Researcher: The target is an Imm33-like domain-containing protein from Pseudomonadota: MNINEIQANICLKFGSDLCEIDPNGKIGIALASLNLSPIYGVRVKPENGTEGWYIWAGERSDEHDFFQPVHAAHIIDLLPEAAPYLALEPGYKFIIDRDGYEDVWRDEEGGVLSNNKDLN

The starting binder is a nanobody, numbered sequentially along its chain: QVQLQESGGGLVAAGGSLRLSCAASGNTSSIIAMGWYRQAPGKERELVASIFRAGRTNYADSVKGRFTISRDNAKNTVYLAMASLKPEDTAVYYCAAAAELRGYGFVLRESEYDYWGQGTQVTVSS

Backbone model:
């Protein structure tokens, strides 16, 4: 099953419209901690060449360089565990791990990162 | 903007069982993890058990095999089923919740819980 079919199945499972990413679009990813668990993802409204995804593992930092821009095409090599979730529409969040934990939801706040810091 | 209310505490003989409940209200969709802590007289408050939204659990060594944490998402309620109770389990039991997606490991530090209940007394008699 290719990644597009896997992503469509995840969207169906969690009640999302299929919002495919542009492989050349950018996502924010916390490269330094990807071996940690759990893995968190939040999708905000895409804008200015971003796909709206912010992905990290373990504890999130408020440091301005915690998230690095990465072309979405690279996520399959960098963090294959997250790739199935990347077509979830803006507003979705996930918490996953490598041992079968899966929590995917959409809240009423539309997918913003709400700890008083926005990513630039 | 989350309120937590514990219930189910009381007096029980050693070897007995109790089930604690913690009902969450308010902005409950923001809760990613909940836990039970306890504090015996003269002791520091300690983790008993914790549970993430989709069911991942963690237990203190002293209660493994005797206590079970569970969650009813439809009722926004977390339970602590306590069996084979010992006098050493006597304490005030507190419910706690971590909200907002700030990112945590699966075992949260006590300072990472944002909301706390008032506590319910559990007393285990000899």
């Amino acid at each position: 099953m290719n990644i597009n079919e896997i992503q469509a199945n995840i969207c169906l499972k969690f009640g999302s419209d299929l919002c495919e990413i542009d492989p050349n679009g950018k996502i924010g990813i916390a490269l330094a901690s990807l071996n940690l668990s759990p893995i968190y993802g939040v999708r905000v409204k895409p804008e200015n060449g971003t796909e709206g995804w912010y992905i990290w593992a373990g504890e999130r930092s408020d440091e301005h360089d915690f998230f690095q821009p990465v072309h979405a095409a690279h996520i399959i090599d960098l963090l294959p565990e997250a790739a199935p979730y990347l077509a979830l529409e803006p507003g979705y969040k996930f918490i996953i791990d490598r041992d079968g934990y899966e929590d995917v939801w959409r809240d009423e706040e539309g997918g913003v990162l709400s700890n008083n810091k926005d990513l630039n | 903007q989350v309120q937590l209310q514990e219930s189910g505490g009381g007096l029980v003989a050693a070897g007995g069982s109790l089930r604690l409940s913690c009902a969450a209200s308010g902005n409950t969709s923001s809760i990613i993890a909940m836990g039970w802590y306890r504090q015996a007289p003269g002791k520091e408050r300690e983790l008993v058990a914790s549970i993430f939204r989709a069911g991942r659990t963690n237990y203190a060594d002293s209660v493994k095999g005797r206590f079970t944490i569970s969650r009813d998402n439809a009722k926004n309620t977390v339970y602590l089923a306590m069996a084979s109770l010992k006098p050493e389990d006597t304490a005030v039991y507190y419910c706690a919740a971590a909200a907002e997606l700030r990112g945590y490991g699966f075992v949260l530090r006590e300072s990472e819980y944002d909301y706390w209940g008032q506590g319910t007394q559990v007393t285990v008699s000899s």

Modeller: All structures and outcomes here are model predictions, untested by experiment.

Researcher: The first trial is R53D. Binder R53, in CDR2, forms a salt bridge with target D103, rests against D103 and W105, and has a backbone hydrogen bond with Y101. Is the binder improved by aspartate?

Modeller: It appears not; predicted binding worsens greatly, and no reliable pose emerges. Aspartate probably turns the attraction to target D103 into repulsion.

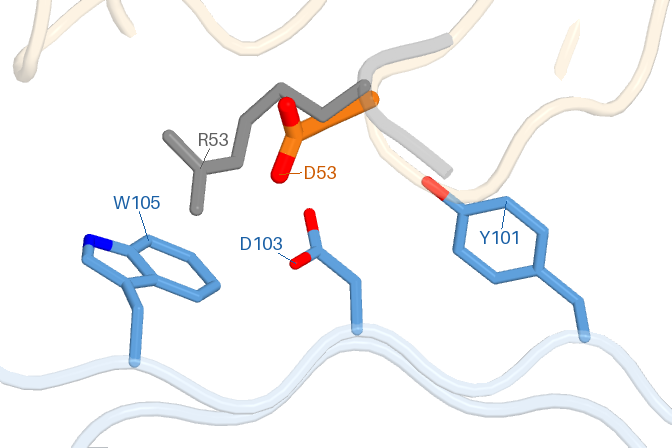
R53D is laid onto the earlier pose beside target Y101, D103 and W105, with the old side chain gray, the new one orange and target residues blue. Only one of the repeated predictions is pictured each time, with dashes for its possible hydrogen bonds; the text follows the consensus of the predictions, so the two can differ.

Researcher: Binder F52 lies against target Y101, which binder G55 only grazes. After F52Y and G55E, is this a worse binder than the best design so far?

Modeller: Yes, it is predicted to bind far worse, with no dependable placement. The added hydroxyl may be hard to bury, or the glutamate may clash electrostatically with this acidic surface; the effects can't be separated.

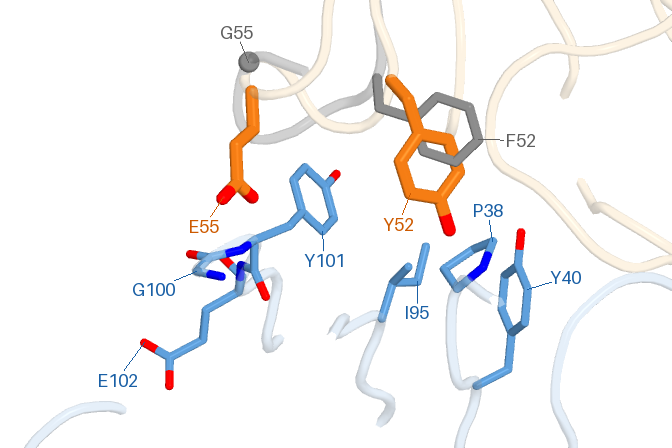
F52Y and G55E are overlaid on the earlier pose near target P38, Y40, I95 and Y101.

Researcher: Binder R56 pairs its charge with target D97 and leans on Y101. Does R56Y make this a weaker binder?

Modeller: Yes, weaker in the prediction. Tyrosine still meets target Y101, and binder I32 gains contact with target W105, but the salt bridge is gone. Packing apparently can't replace that charge pair.

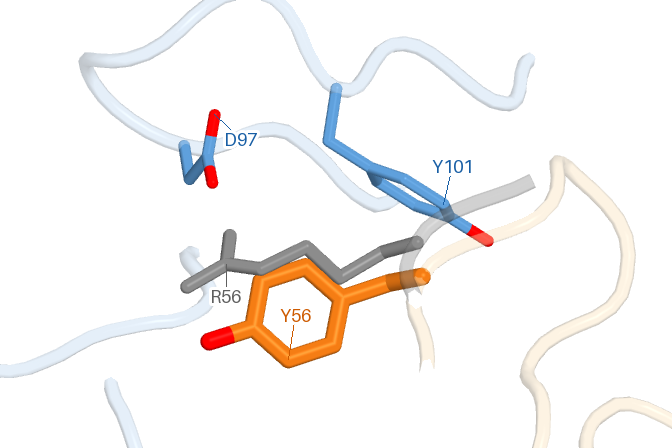
R56Y is shown with target D97 and Y101.

Researcher: Binder A54 sits against target Y101 and D103, with a backbone hydrogen bond to Y101. In CDR3, binder R109 forms a salt bridge with target E59. How would binding shift with A54N and R109K?

Modeller: It is predicted to weaken, and the pose becomes uncertain. Asparagine may crowd the alanine's niche, or lysine may reach target E59 less well, so either edit could be responsible.

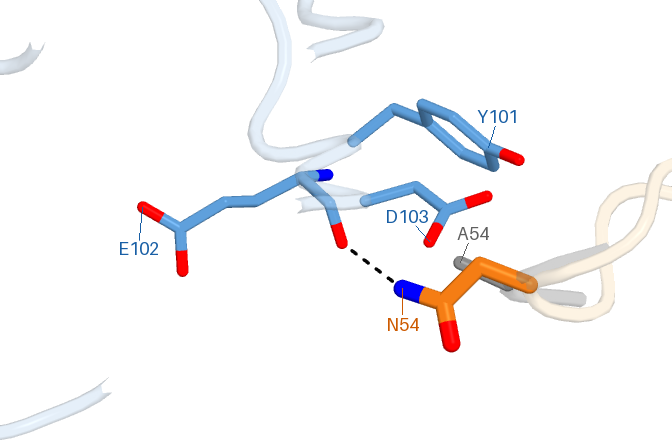
A54N is shown with target Y101, E102 and D103.

Researcher: R53Q and R109K replace the binder arginines paired with target D103 and E59, respectively. Before they go on an order sheet, do they hurt binding?

Modeller: Yes, predicted binding suffers badly, without a trustworthy pose. Glutamine can hydrogen-bond but has no charge to offer target D103. That is a plausible cause, though R109K may contribute.

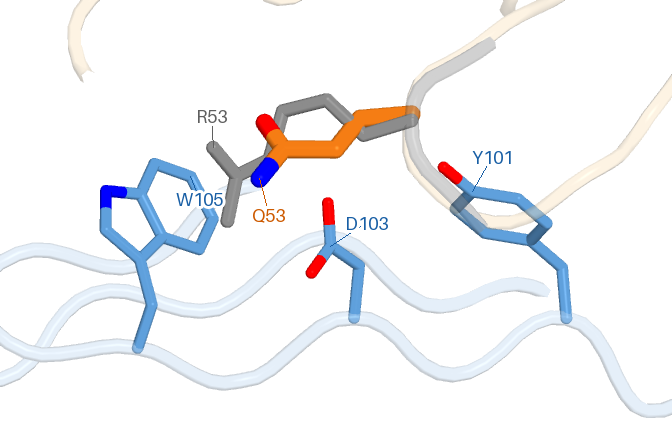
R53Q is placed on the earlier pose beside target Y101, D103 and W105.

Researcher: What about G55A with R56Y? Binder G55 skims target Y101, while R56 engages both that ring and target D97. Worth it?

Modeller: Probably not; binding is predicted to fall steeply, leaving no clear pose. R56Y alone costs less, which suggests alanine adds harm in this pairing, though the contacts don't show why.

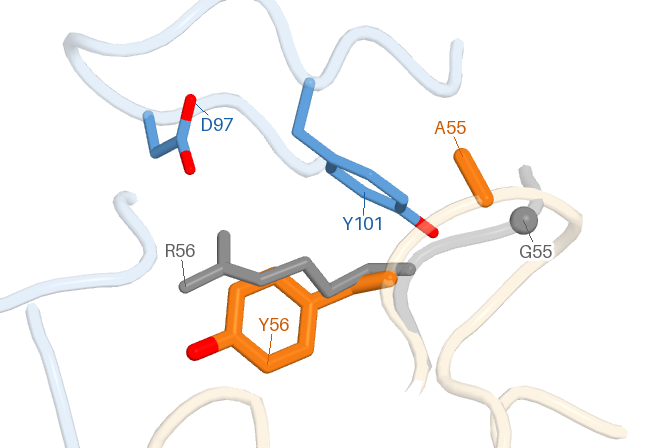
R56Y and G55A are laid onto the earlier pose with target D97 and Y101.

Researcher: Binder R53 contacts target Y101, D103 and W105, and binder G103, in CDR3, brushes target Y40, W56 and G58 through R60. Is the binder improved by R53L with G103K?

Modeller: It appears not; computed binding is much worse, and the binder can't be placed reliably. Leucine gives up the salt bridge, and lysine may crowd the glycine's surroundings, but neither effect is isolated.

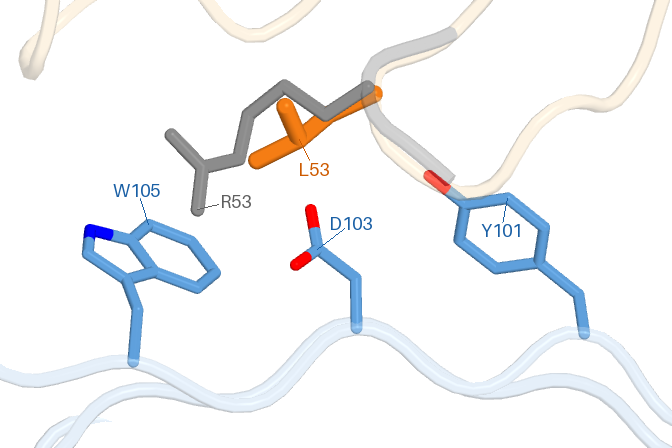
R53L is overlaid on the earlier pose near target Y101, D103 and W105.

Researcher: In CDR3, binder L101 nestles among target Y40, W56, K93 and I95, with a backbone hydrogen bond to R60. Binder Y104 has one to target Y40. After L101M and Y104F, is this a worse binder than the best design so far?

Modeller: No, it is predicted to bind better, and both edits carry forward. Binder M101 touches target Y40, V42, W56, K93 and W105, with a backbone hydrogen bond to W56. Binder F104 lies against target L36, G58 and E59.

In CDR1, binder S29 gains hydrogen bonds to target W105 and D107, and binder I32 meets target W105. Binder R102 loses its backbone pairing with target R60. Flexible methionine may fit this largely hydrophobic patch better, and phenylalanine may settle more easily beside target L36, but the credit belongs to the pair.

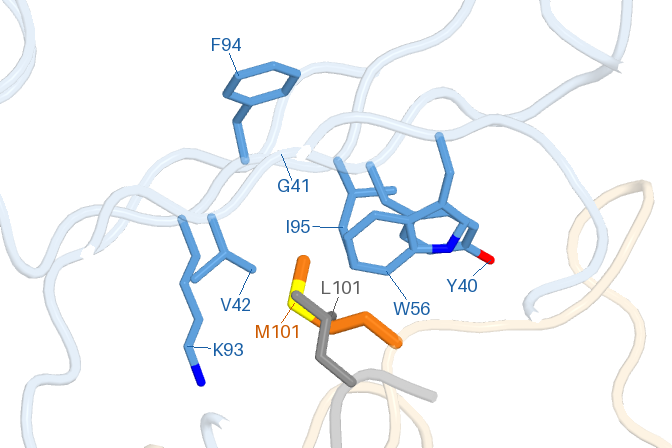
L101M is shown among target Y40, V42, W56, K93 and I95.

Researcher: Binder R102 now has a backbone hydrogen bond to target Y40. Does R102Y make this a weaker binder?

Modeller: Yes, it is modelled as weaker. The tyrosine rests on target R60, and binder F104 picks up a backbone bond to target Y40. However, binder S29 loses its bonds to target W105 and D107, and binder F52 leaves target I95. These distant losses may outweigh the local gains.

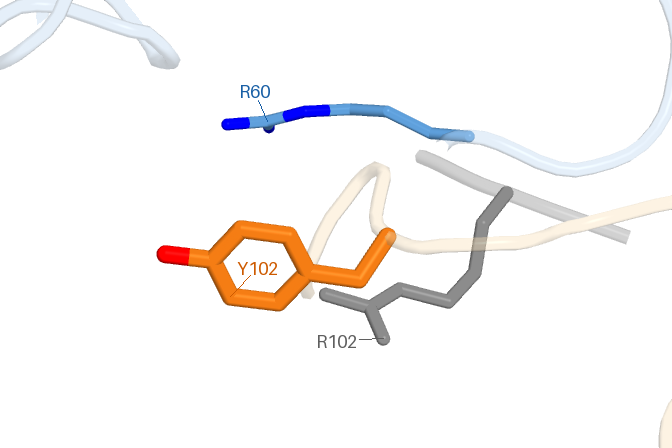
R102Y is shown beside target R60, with the old binder laid onto the new pose.

Researcher: Binder I32 touches target I95 and W105, while binder F106, in CDR3, covers target P38, D97 and Y101. How would binding shift with I32V and F106G?

Modeller: It is expected to weaken sharply, with no convincing pose. Glycine removes a whole ring and loosens the loop, a likely cost, although the shorter valine could matter too.

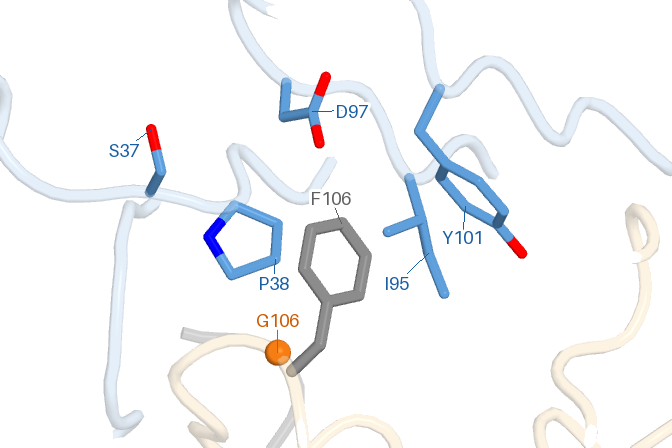
F106G is shown with target S37, P38, I95, D97 and Y101.

Researcher: Binder F52 sits against target I95 and Y101. Before F52W goes on an order sheet, does it hurt binding?

Modeller: No, it is actually predicted to help, and it joins the best design so far. Tryptophan keeps the same partners. Binder R53 regains its backbone bond to target Y101, and binder M101 reaches target I95. Hydrogen bonds from binder S29 to target D107 and binder R102 to target Y40 disappear. The broader ring probably covers this hydrophobic spot more fully.

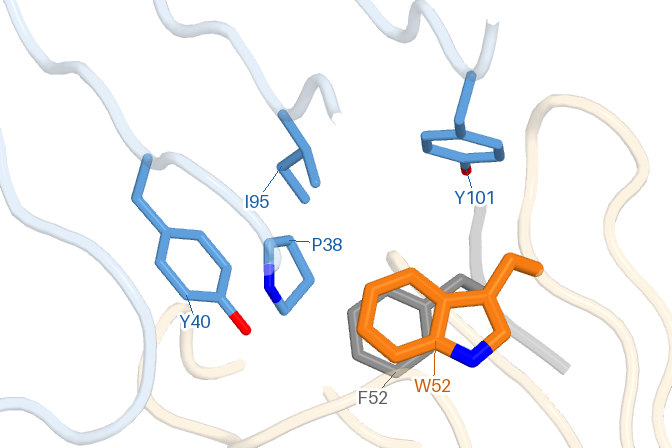
F52W is shown with target P38, Y40, I95 and Y101.

Researcher: Next is R53N, at the binder arginine that engages target Y101, D103 and W105. Worth it?

Modeller: Probably not; a large drop in binding is predicted, and the pose is unresolved. Asparagine likely lacks both the charge for target D103 and the length to lie along W105.

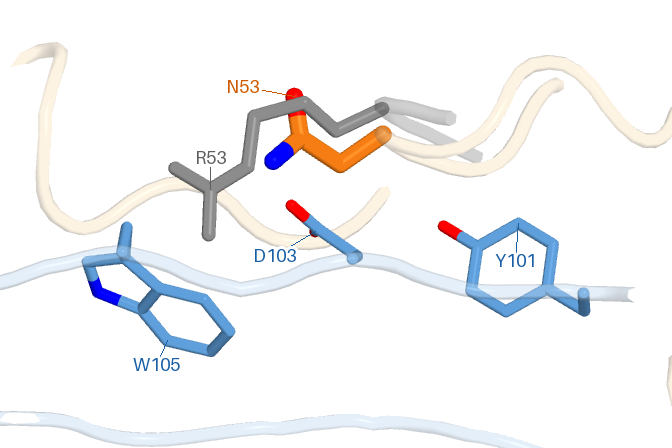
R53N is laid onto the earlier pose with target Y101, D103 and W105.

Researcher: Binder F106 still spans target P38, D97 and Y101. Is the binder improved by F106I?

Modeller: It appears not; modelled binding worsens greatly. Isoleucine trades those partners for target S37. Binder F104 gains a backbone bond to target Y40, but binder M101 and G103 lose theirs to target W56 and Y40. Hydrophobicity alone seems insufficient here without the reach and flat face of a ring.

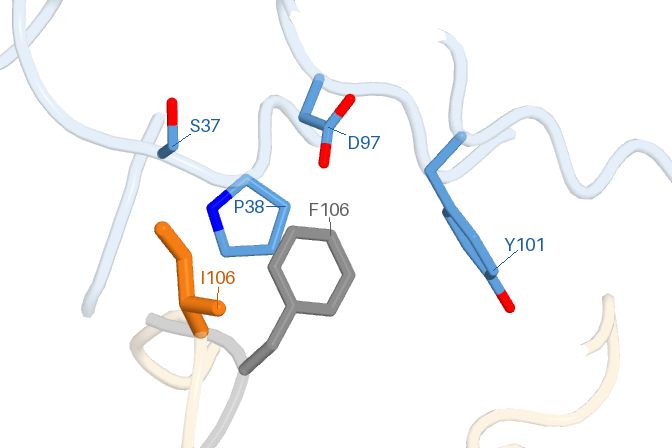
F106I is shown with target S37, P38, D97 and Y101.

Researcher: Binder W52 contacts target I95 and Y101, and binder G103 has that backbone bond to target Y40. After W52L and G103N, is this a worse binder than the best design so far?

Modeller: Yes, far worse by prediction. Leucine keeps target Y101 but loses I95. Asparagine gives up target Y40, lying against G58, E59 and R60 and hydrogen-bonding to the R60 backbone. Binder M101 also loses its bond to target W56, and binder F104 leaves target L36. Reduced packing and a shifted CDR3 may both contribute.

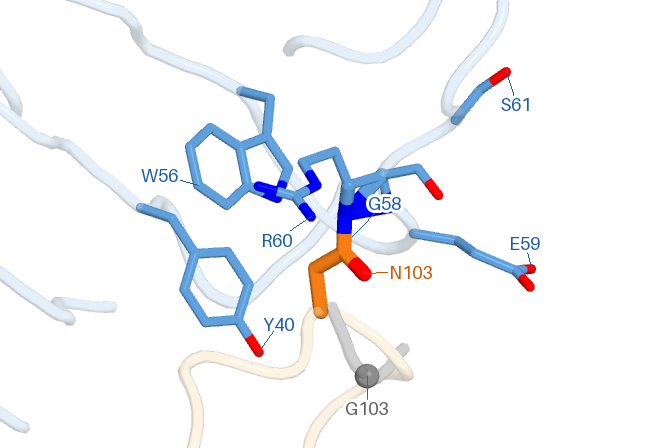
G103N is shown with target Y40, W56, G58, E59 and R60.

Researcher: R53G removes the binder side chain that lies against target D103 and W105. Does it make this a weaker binder?

Modeller: Yes, much weaker in the prediction, with no credible pose. Like the other replacements here, it suggests that arginine's combination of charge and reach matters.

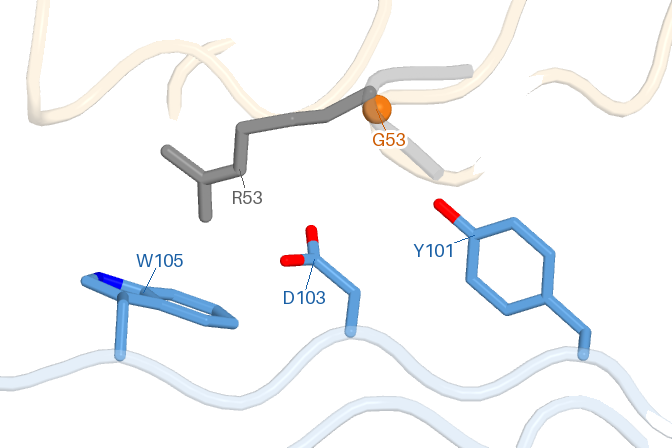
R53G is overlaid on the earlier pose beside target Y101, D103 and W105.

Researcher: Binder G55 makes only glancing contact with target Y101. How would binding shift with G55R?

Modeller: Predicted binding stays about the same, so the edit isn't kept. Arginine also just grazes target Y101, and probably finds no useful partner. Binder R102 no longer sits near the like-charged target R60, without evident benefit.

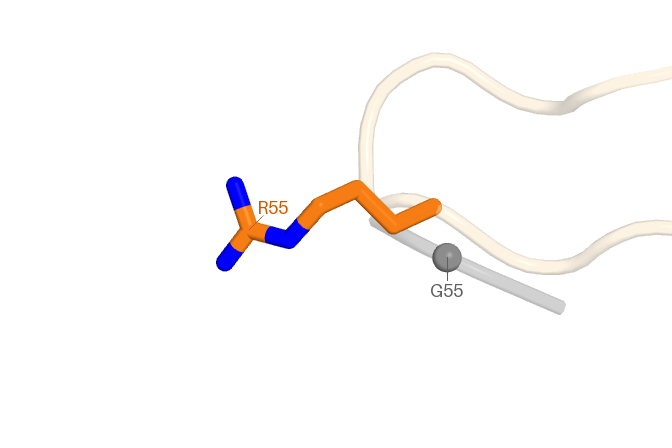
G55R is shown with no target residue close enough to be drawn.

Researcher: Which design is best overall?

Modeller: The one carrying F52W, L101M and Y104F. It is predicted to bind far better than the start, with a confidently modelled interface: QVQLQESGGGLVAAGGSLRLSCAASGNTSSIIAMGWYRQAPGKERELVASIWRAGRTNYADSVKGRFTISRDNAKNTVYLAMASLKPEDTAVYYCAAAAEMRGFGFVLRESEYDYWGQGTQVTVSS

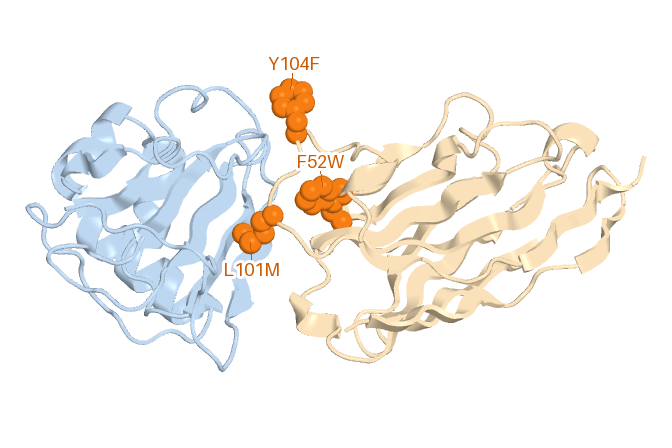
The final complex has the target pale blue, the binder pale orange and the side chains that differ from the start as orange spheres.

Researcher: What does this target want from a binder?

Modeller: The predictions favor hydrophobic packing supported by arginines facing the target's acids. In CDR2, that means binder R53 against target D103 and W105, binder R56 paired with target D97, and a broad ring, binder W52, over target I95 and Y101.

In CDR3, they favor the aromatic binder F106 across target P38, D97 and Y101. Binder M101 and F104 are favored as a pair, with the flexible chain among target Y40, V42 and W56 and the ring beside target L36. Binder I32, A54, G103 and R109 are sensible to keep, though none is tested alone.

The predictions argue against replacing binder R53, removing the ring at 106, or putting tyrosine at 56 or 102. Binder position 55 tolerates arginine but gains nothing from it, so positive charge seems most useful where an acidic partner is within reach.